The target was an RNase III domain-containing protein from Herpotrichiellaceae.

Target sequence: MAQIQFDLTRAEEITRYQFRDRGLLYEALQSATRDRDELTGEIHESDGNRRLAKLGFAVLELAVVDEWFRRGMSHRELDLLRKKFLAKDYLSDAAQQKALHTCLSMSQRQENIAAPPMTMKLVLSAVMGAVWLDADLNLSEGLNNVKWVMQTFGSVYLYCS

Starting minibinder sequence: DKEKRKKRDEKIKESFEQIREELEELYQKYKKSRDDGNDDEADELLEKIIDKVQDLYDYVLKQ

Backbone model:
Amino acid sequence: MAQIQFDLTRAEEITRYQFRDRGLLYEALQSATRDRDELTGEIHESDGNRRLAKLGFAVLELAVVDEWFRRGMSHRELDLLRKKFLAKDYLSDAAQQKALHTCLSMSQRQENIAAPPMTMKLVLSAVMGAVWLDADLNLSEGLNNVKWVMQTFGSVYLYCS
Amino acid sequence: DKEKRKKRDEKIKESFEQIREELEELYQKYKKSRDDGNDDEADELLEKIIDKVQDLYDYVLKQ
Repeated sequence: MAQIQFDLTRAEEITRYQFRDRGLLYEALQSATRDRDELTGEIHESDGNRRLAKLGFAVLELAVVDEWFRRGMSHRELDLLRKKFLAKDYLSDAAQQKALHTCLSMSQRQENIAAPPMTMKLVLSAVMGAVWLDADLNLSEGLNNVKWVMQTFGSVYLYCS
Repeated sequence: DKEKRKKRDEKIKESFEQIREELEELYQKYKKSRDDGNDDEADELLEKIIDKVQDLYDYVLKQ
């Protein structure tokens, strides 16, 4: 319990966002699992953060489109924003550069090792989904919160509207 | 010419606002289902939210 609370607090510091529902953040930090039942041979799967990550990536796409629309940018500029800020390598590098991997529910042996790029993309995307859902008032508040968190990870165009 | 571009931009704005309104409704339903512990309904609503956001994204890219 103390380690879980410390990991959540560290993730809030990294993102500069304090969750109203920290259970959303906890879910965002969970890795998918695939375990074989030793008795039956059946495979038990847990999606971990994958559904939240799918939502989070969709929300990032919405944030990019929203900024494009509000700023009156061209379609070519939209394509450039997409290629820069929605790329797997960008998202994973941004998450690792801010040390988000240190907040993952991983074995002790893996705490000092950078997580795989896909894992980091999923975690950052899941955190964005959690941030969006954590808003109480409306869609616009959620999008602004997501844009704020992405600015912390270096996507200044998504916040400076 | 300017008039044709202005009319297209107006249609894009109307579609964008309609989808945003639909997303707001889905967002509120999802939060209520999640808070109530209705996991099956929450999962269904989550999929609807994701689909709607992707529809908006695809719509904008085609314009």

All structures and outcomes here came from computation, not from laboratory measurement.

## Variant 1: Asp43→Glu

Under Asp43→Glu, predicted affinity for the target went down. Asp43, in the binder's second helix, had lain against target Arg51 and formed a salt bridge with it. Glutamate kept the charge but added a methylene, so the extra length may have been a poor fit. The variant could not be placed reliably on the target, and the starting design stayed.

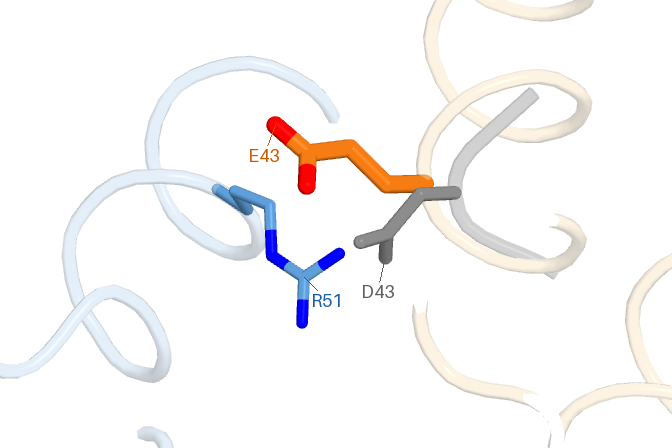
Asp43→Glu beside target Arg51, with the old side chain gray, the new one orange and target residues blue. Only one of the repeated predictions is pictured each time, with dashes for its possible hydrogen bonds; a bond that most other predictions lack is treated as absent in the text.

## Variant 2: Lys13→Ile

Taken on its own, Lys13→Ile appeared to disfavor binding in the prediction. Lys13, in the first helix, had rested on target Phe69. A shorter, branched isoleucine may not have reached the ring as lysine's flexible chain did, although the variant's position was too uncertain to tell. The mutation was dropped.

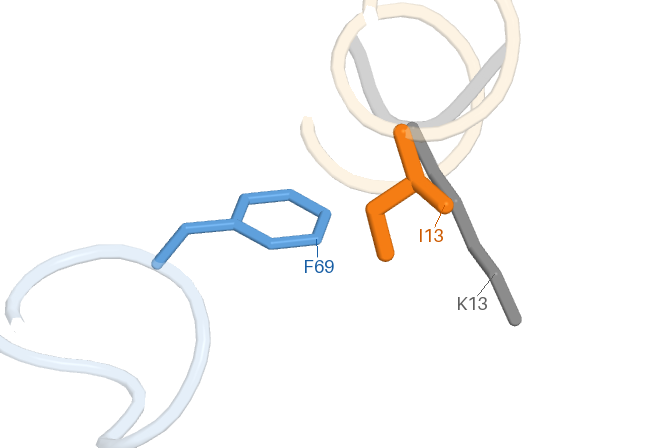
Lys13→Ile near target Phe69, with the variant laid onto the earlier design's pose.

## Variant 3: Arg34→Ile and Asp43→Trp

Arg34→Ile and Asp43→Trp were evaluated together, and the computed effect on binding was unfavorable. Arg34, late in the first helix, had paired with target Asp21 and touched target Leu24. Neither hydrophobic replacement could form its predecessor's salt bridge, and no dependable binding arrangement emerged. The loss could not be assigned to either mutation, and both were discarded.

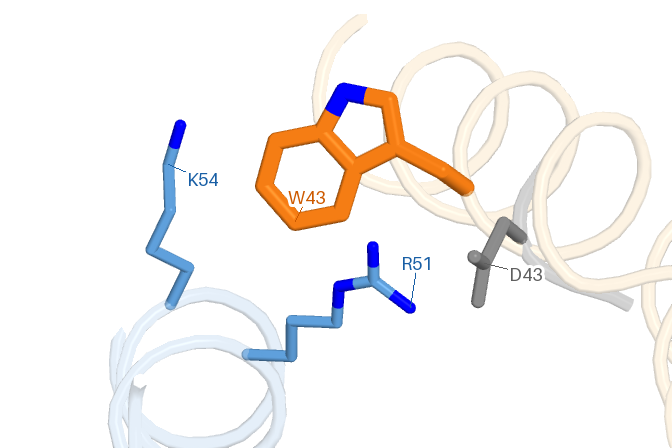
Asp43→Trp with target Arg51 and Lys54.

## Variant 4: Leu46→Phe and Tyr57→Phe

With Leu46→Phe and Tyr57→Phe applied, predicted binding was maintained. In the second helix, Phe46 kept leucine's contact with target Leu55 and also reached target Arg51. Phe57 still lay against target Glu61, Val65, Arg82 and Leu86, but lacked the hydroxyl that had hydrogen-bonded to Arg82. The changes may have been individually minor or may have offset each other. Neither was kept.

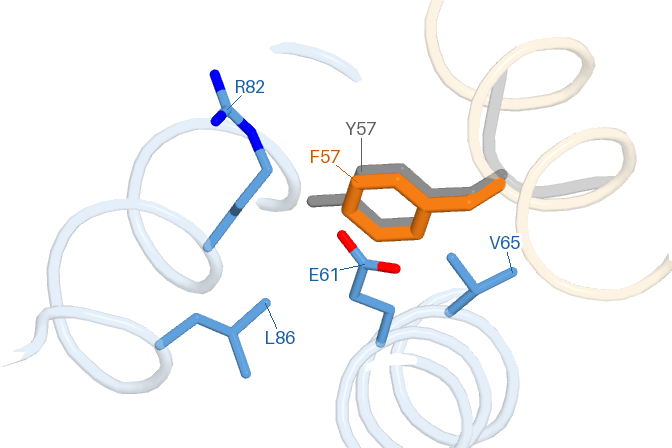
Tyr57→Phe among target Glu61, Val65, Arg82 and Leu86.

## Variant 5: Arg34→Met

The Arg34→Met variant had a predicted affinity similar to that of the starting design. Methionine made no lasting contact with the target, giving up arginine's interactions with Asp21 and Leu24, and binder Lys31 lost its salt bridge to target Asp136. The contacts did not explain why this cost so little. The starting design remained in place.

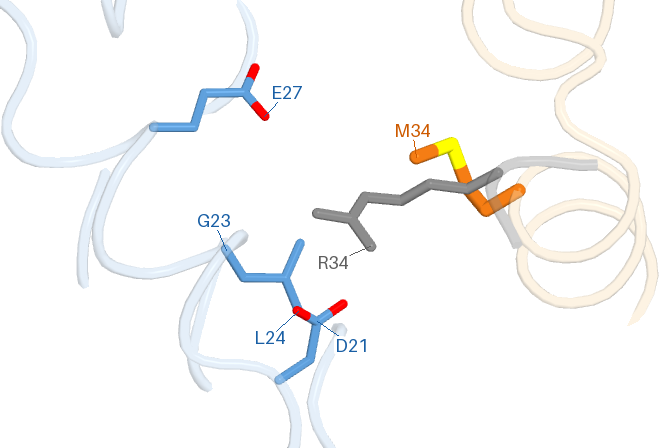
Arg34→Met near target Asp21, Gly23, Leu24 and Glu27.

## Variant 6: Ile50→Thr

With Ile50→Thr, the modelled association with the target seemed to improve. Midway along the second helix, the smaller, more polar threonine touched target Lys54 and Leu55 as isoleucine had, but the binder shifted. Its Leu23 met target Trp132, while its Tyr27 gained a hydrogen bond to the backbone of target Leu133 and a contact with Asp136. Binder Lys13 left target Phe69, and binder Phe16 left target Val65 and Asp66. Reduced bulk may have let the helices settle more favorably. This became the best design so far.

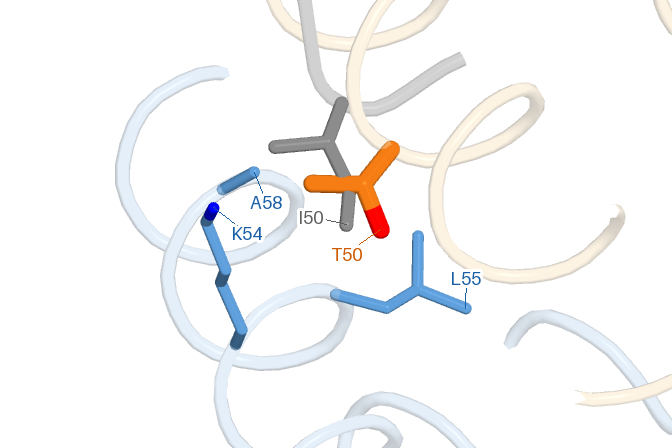
Ile50→Thr with target Lys54, Leu55 and Ala58.

## Variant 7: Arg34→Met and Leu56→Ala

Under Arg34→Met and Leu56→Ala, predicted affinity fell below that of the best design so far. Arg34 had by now been bridging both Asp21 and Glu27 of the target, whereas methionine merely touched Glu27. In the second helix, Ala56 only grazed target Leu62, which leucine had covered. New contacts from binder Arg8 to target Phe69 and binder Phe16 to target Leu62 apparently did not compensate. Either mutation could have been responsible, and both were dropped.

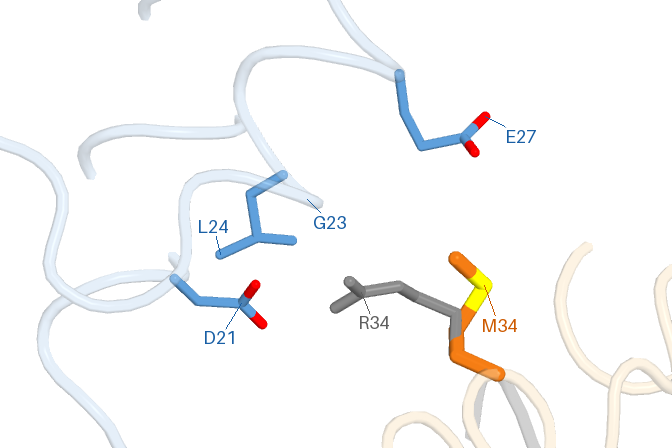
Arg34→Met with target Asp21, Gly23, Leu24 and Glu27.

## Variant 8: Arg20→Lys and Lys31→Arg

Taken together, Arg20→Lys and Lys31→Arg appeared to favor binding in the prediction. Both first-helix positions kept their charge and their partners: residue 20 lay against target Leu139, and residue 31 formed a salt bridge with target Asp136. Arginine's guanidinium group can pair especially well with a carboxylate, but the unchanged contacts neither explained the gain nor singled out one mutation. Both were carried forward.

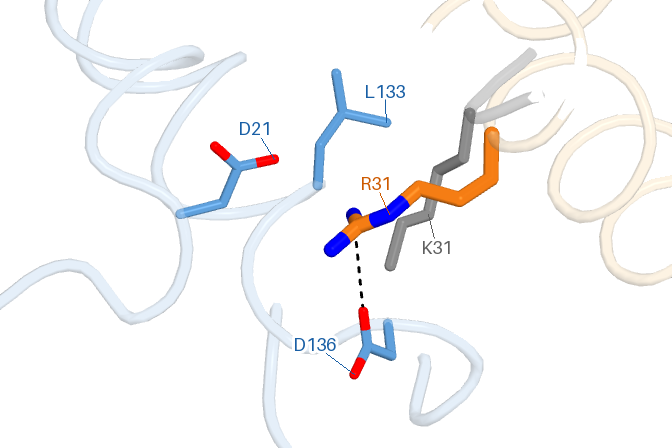
Lys31→Arg near target Asp21, Leu133 and Asp136.

## Variant 9: Asp43→Asn

Asp43→Asn was evaluated for its effect on binding, and the prediction was neutral. Asparagine stayed against target Arg51 without the salt bridge, and binder Val53 lost touch with target Leu55. Since this similarly sized amide was tolerated and the longer glutamate earlier was not, size seemed to matter more than charge. Asp43 was retained.

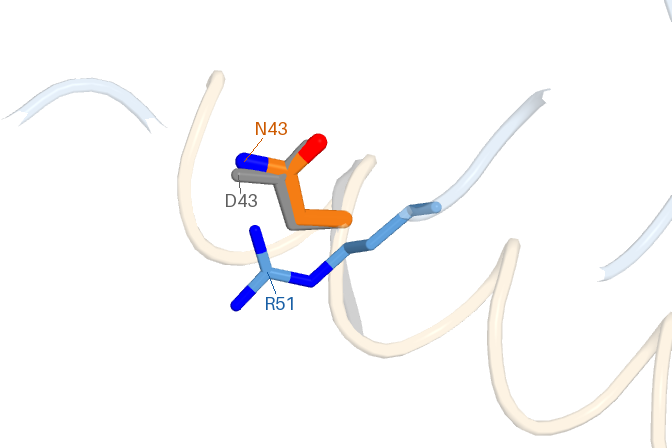
Asp43→Asn beside target Arg51.

## Variant 10: Tyr27→Lys

With Tyr27→Lys applied, binding was expected to be maintained. From the first helix, tyrosine had touched target Leu133, Asp136 and Leu137 and hydrogen-bonded to the Leu133 backbone. Lysine lay along target Trp132 and Leu133 and bonded to the backbone of Trp132 and Ala135, while binder Arg31 took up the Leu133 backbone. A long side chain ending in a hydrogen-bond donor apparently sufficed, but offered no advantage, and Tyr27 stayed.

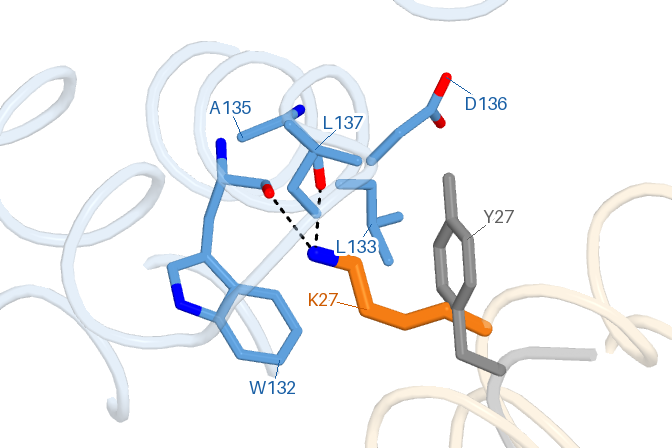
Tyr27→Lys among target Trp132, Leu133, Ala135, Asp136 and Leu137.

## Variant 11: Leu46→Phe

The variant with Leu46→Phe alone had lower predicted affinity than the best design so far. Leucine had touched only target Arg51, and the ring added Leu52, Leu55 and Leu133. However, binder Tyr27 lost target Asp136 and Leu137, and binder Arg31 lost its salt bridge. The bulk tolerated in variant 4, alongside Tyr57→Phe and before the shift, may now have pushed the binder off this target loop. Leu46 was retained.

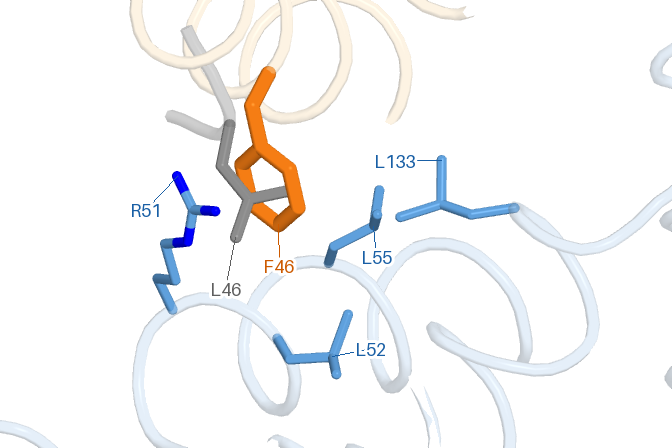
Leu46→Phe among target Arg51, Leu52, Leu55 and Leu133.

## Variant 12: Asp43→Phe and Thr50→Leu

With Asp43→Phe and Thr50→Leu, the modelled association seemed to deteriorate sharply. Phe43 touched target Arg51 but could not pair with its charge, and Leu50 kept target Lys54 but lost Leu55. The salt bridges from binder Glu47 to target Arg51 and binder Arg31 to target Asp136 also disappeared. Both mutations added bulk where smaller residues had fared better, though their shares could not be separated. Neither was kept.

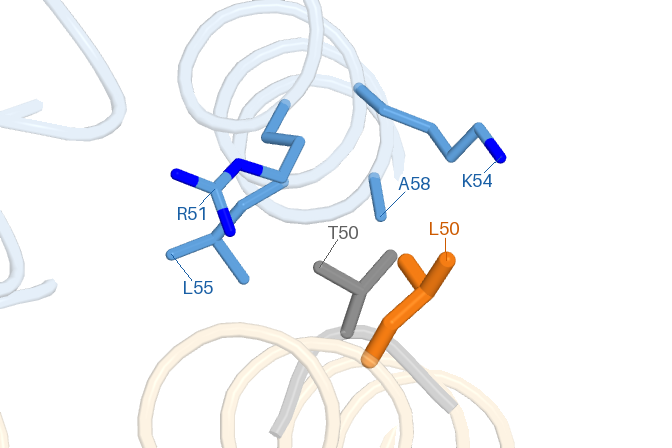
Thr50→Leu near target Arg51, Lys54, Leu55 and Ala58.

## Variant 13: Arg34→Ala

Under Arg34→Ala, predicted affinity dropped steeply. Arginine had bridged target Asp21 and Glu27 and lain against Leu24, whereas alanine offered neither charge nor reach, and the variant found no well-defined position on the target. Because methionine had been tolerated in the starting design, length may have mattered as well as charge, or Arg34 may have gained importance after the shift. It stayed.

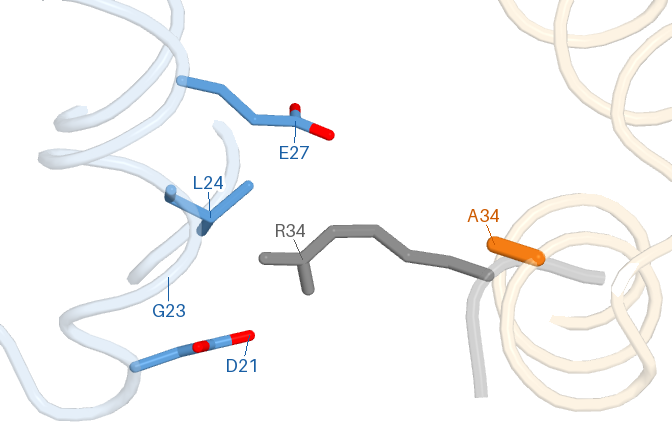
Arg34→Ala near target Asp21, Gly23, Leu24 and Glu27.

## Variant 14: Tyr30→Leu

Taken on its own, Tyr30→Leu appeared binding-neutral in the prediction. Leucine preserved this first-helix position's contact with target Leu133, although binder Leu46 drew away from target Arg51. A hydrophobic side chain seemed to be enough here, without ring or hydroxyl. The best design so far was unchanged.

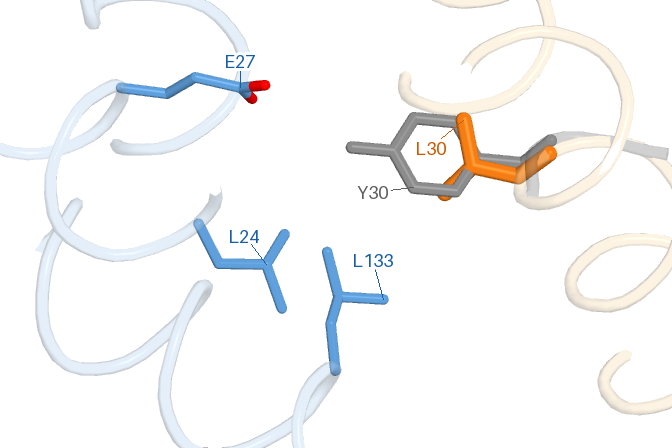
Tyr30→Leu near target Leu24, Glu27 and Leu133.

## Variant 15: Tyr30→Lys

Tyr30→Lys was evaluated next, and the computed effect on binding was unfavorable. Lysine gave up target Leu133 for a salt bridge with target Glu27. Meanwhile, binder Arg34 lost target Asp21 and Leu24, and binder Tyr27 lost target Leu137. The new charge may have competed with Arg34 for the acidic patch while leaving Leu133 less covered. The mutation was dropped.

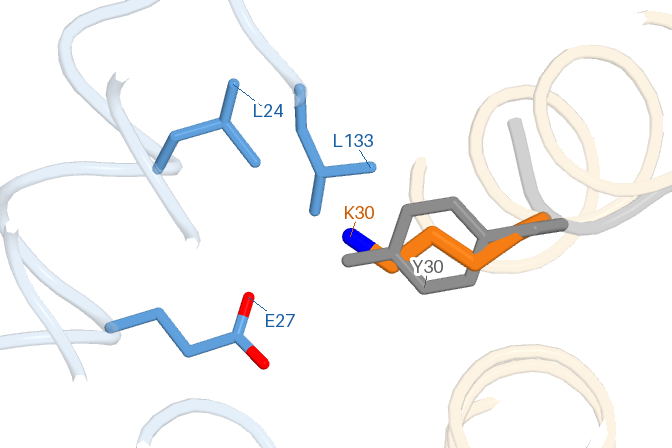
Tyr30→Lys near target Leu24, Glu27 and Leu133.

## Variant 16: Leu61→Ala and Lys62→Ala

With Leu61→Ala and Lys62→Ala applied, predicted binding was enhanced. At the end of the second helix, Leu61 had rested on target Trp68, whereas alanine only brushed Val65, Trp68 and His75. Binder position 62 made no lasting contact either way. Farther off, binder Tyr27 gained a hydrogen bond to the backbone of target Asp136, while binder Val53 lost target Leu55. A slimmer helix end, or alanine's preference for helices, may have helped, but neither mutation was isolated. Both were carried forward.

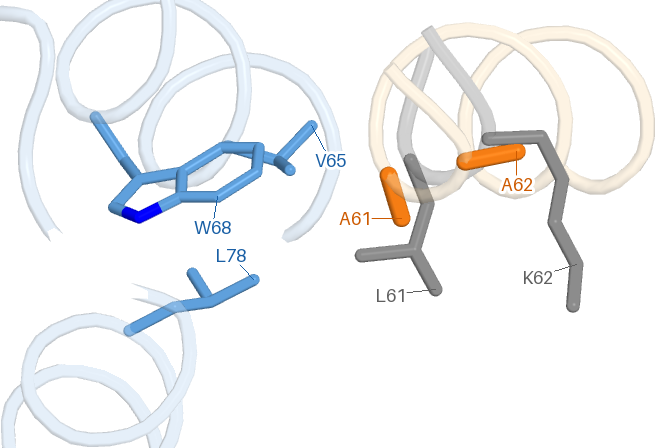
Leu61→Ala and Lys62→Ala with target Val65, Trp68 and Leu78.

## Variant 17: Glu47→Asp and Gln54→Glu

The variant combining Glu47→Asp and Gln54→Glu had far lower predicted affinity than the best design so far. In the second helix, Asp47 kept the salt bridge to target Arg51 but no longer lay along its side chain. Glu54 grazed target Ala58, as glutamine had, and also target Lys54. Binder Tyr27 lost target Asp136 and Leu137. The shorter acid may have drawn the binder out of register, although the added charge could also have contributed. Both mutations were discarded.

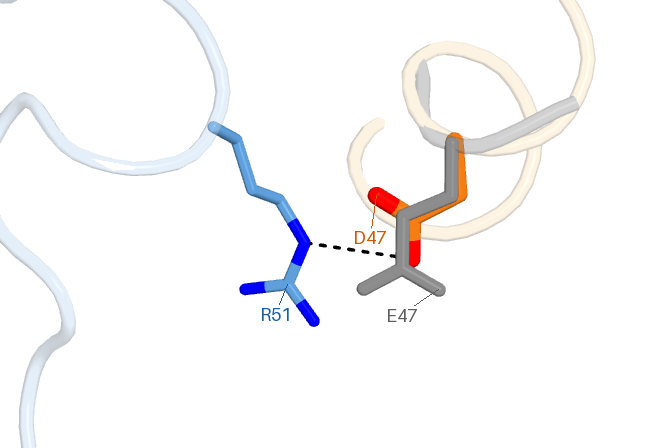
Glu47→Asp beside target Arg51.

## The final design

Variant 16 was the best overall, with far better predicted binding than the start and a confidently modelled interface. It carried Arg20→Lys, Lys31→Arg, Ile50→Thr, Leu61→Ala and Lys62→Ala.

Final sequence: DKEKRKKRDEKIKESFEQIKEELEELYQKYRKSRDDGNDDEADELLEKITDKVQDLYDYVAAQ

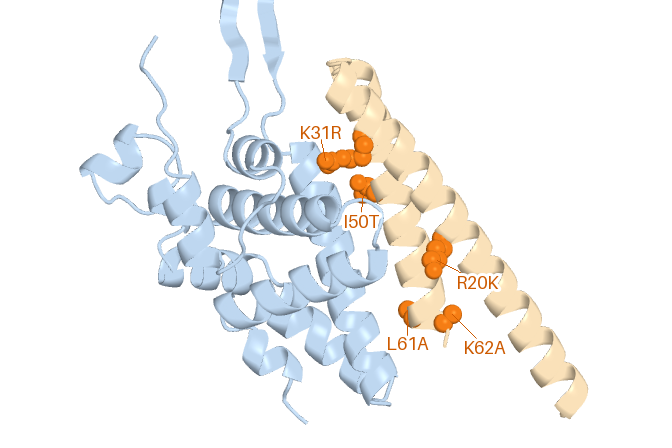
The final complex, with the target pale blue, the binder pale orange and side chains that differ from the start as orange spheres.

On the binder's first helix, the predictions favored a long hydrogen-bond donor at position 27, facing the target's Trp132–Leu137 stretch, and a hydrophobic residue at 30 against target Leu133. They also favored arginine at 34 for target Asp21 and Glu27, and arginine at 31 for target Asp136, the latter tested only together with Lys20.

On the second helix, they favored a compact aspartate or asparagine at 43 beside target Arg51, with Glu47 and Leu46 alongside, and a small threonine at 50 against target Leu55. Binder Ile49, Val53, Leu56, Tyr57 and Val60 covered the target's hydrophobic surface from Trp132 through Leu62 and Val65 to Phe69, though none was tested alone. Paired alanines suited the helix end.

The predictions argued against extra bulk at binder positions 43, 46 and 50, lysine at 30 and alanine at 34. Several setbacks coincided with a loosened hold on target Asp136 and Leu137, which suggested that new contacts were not worth gaining at that loop's expense.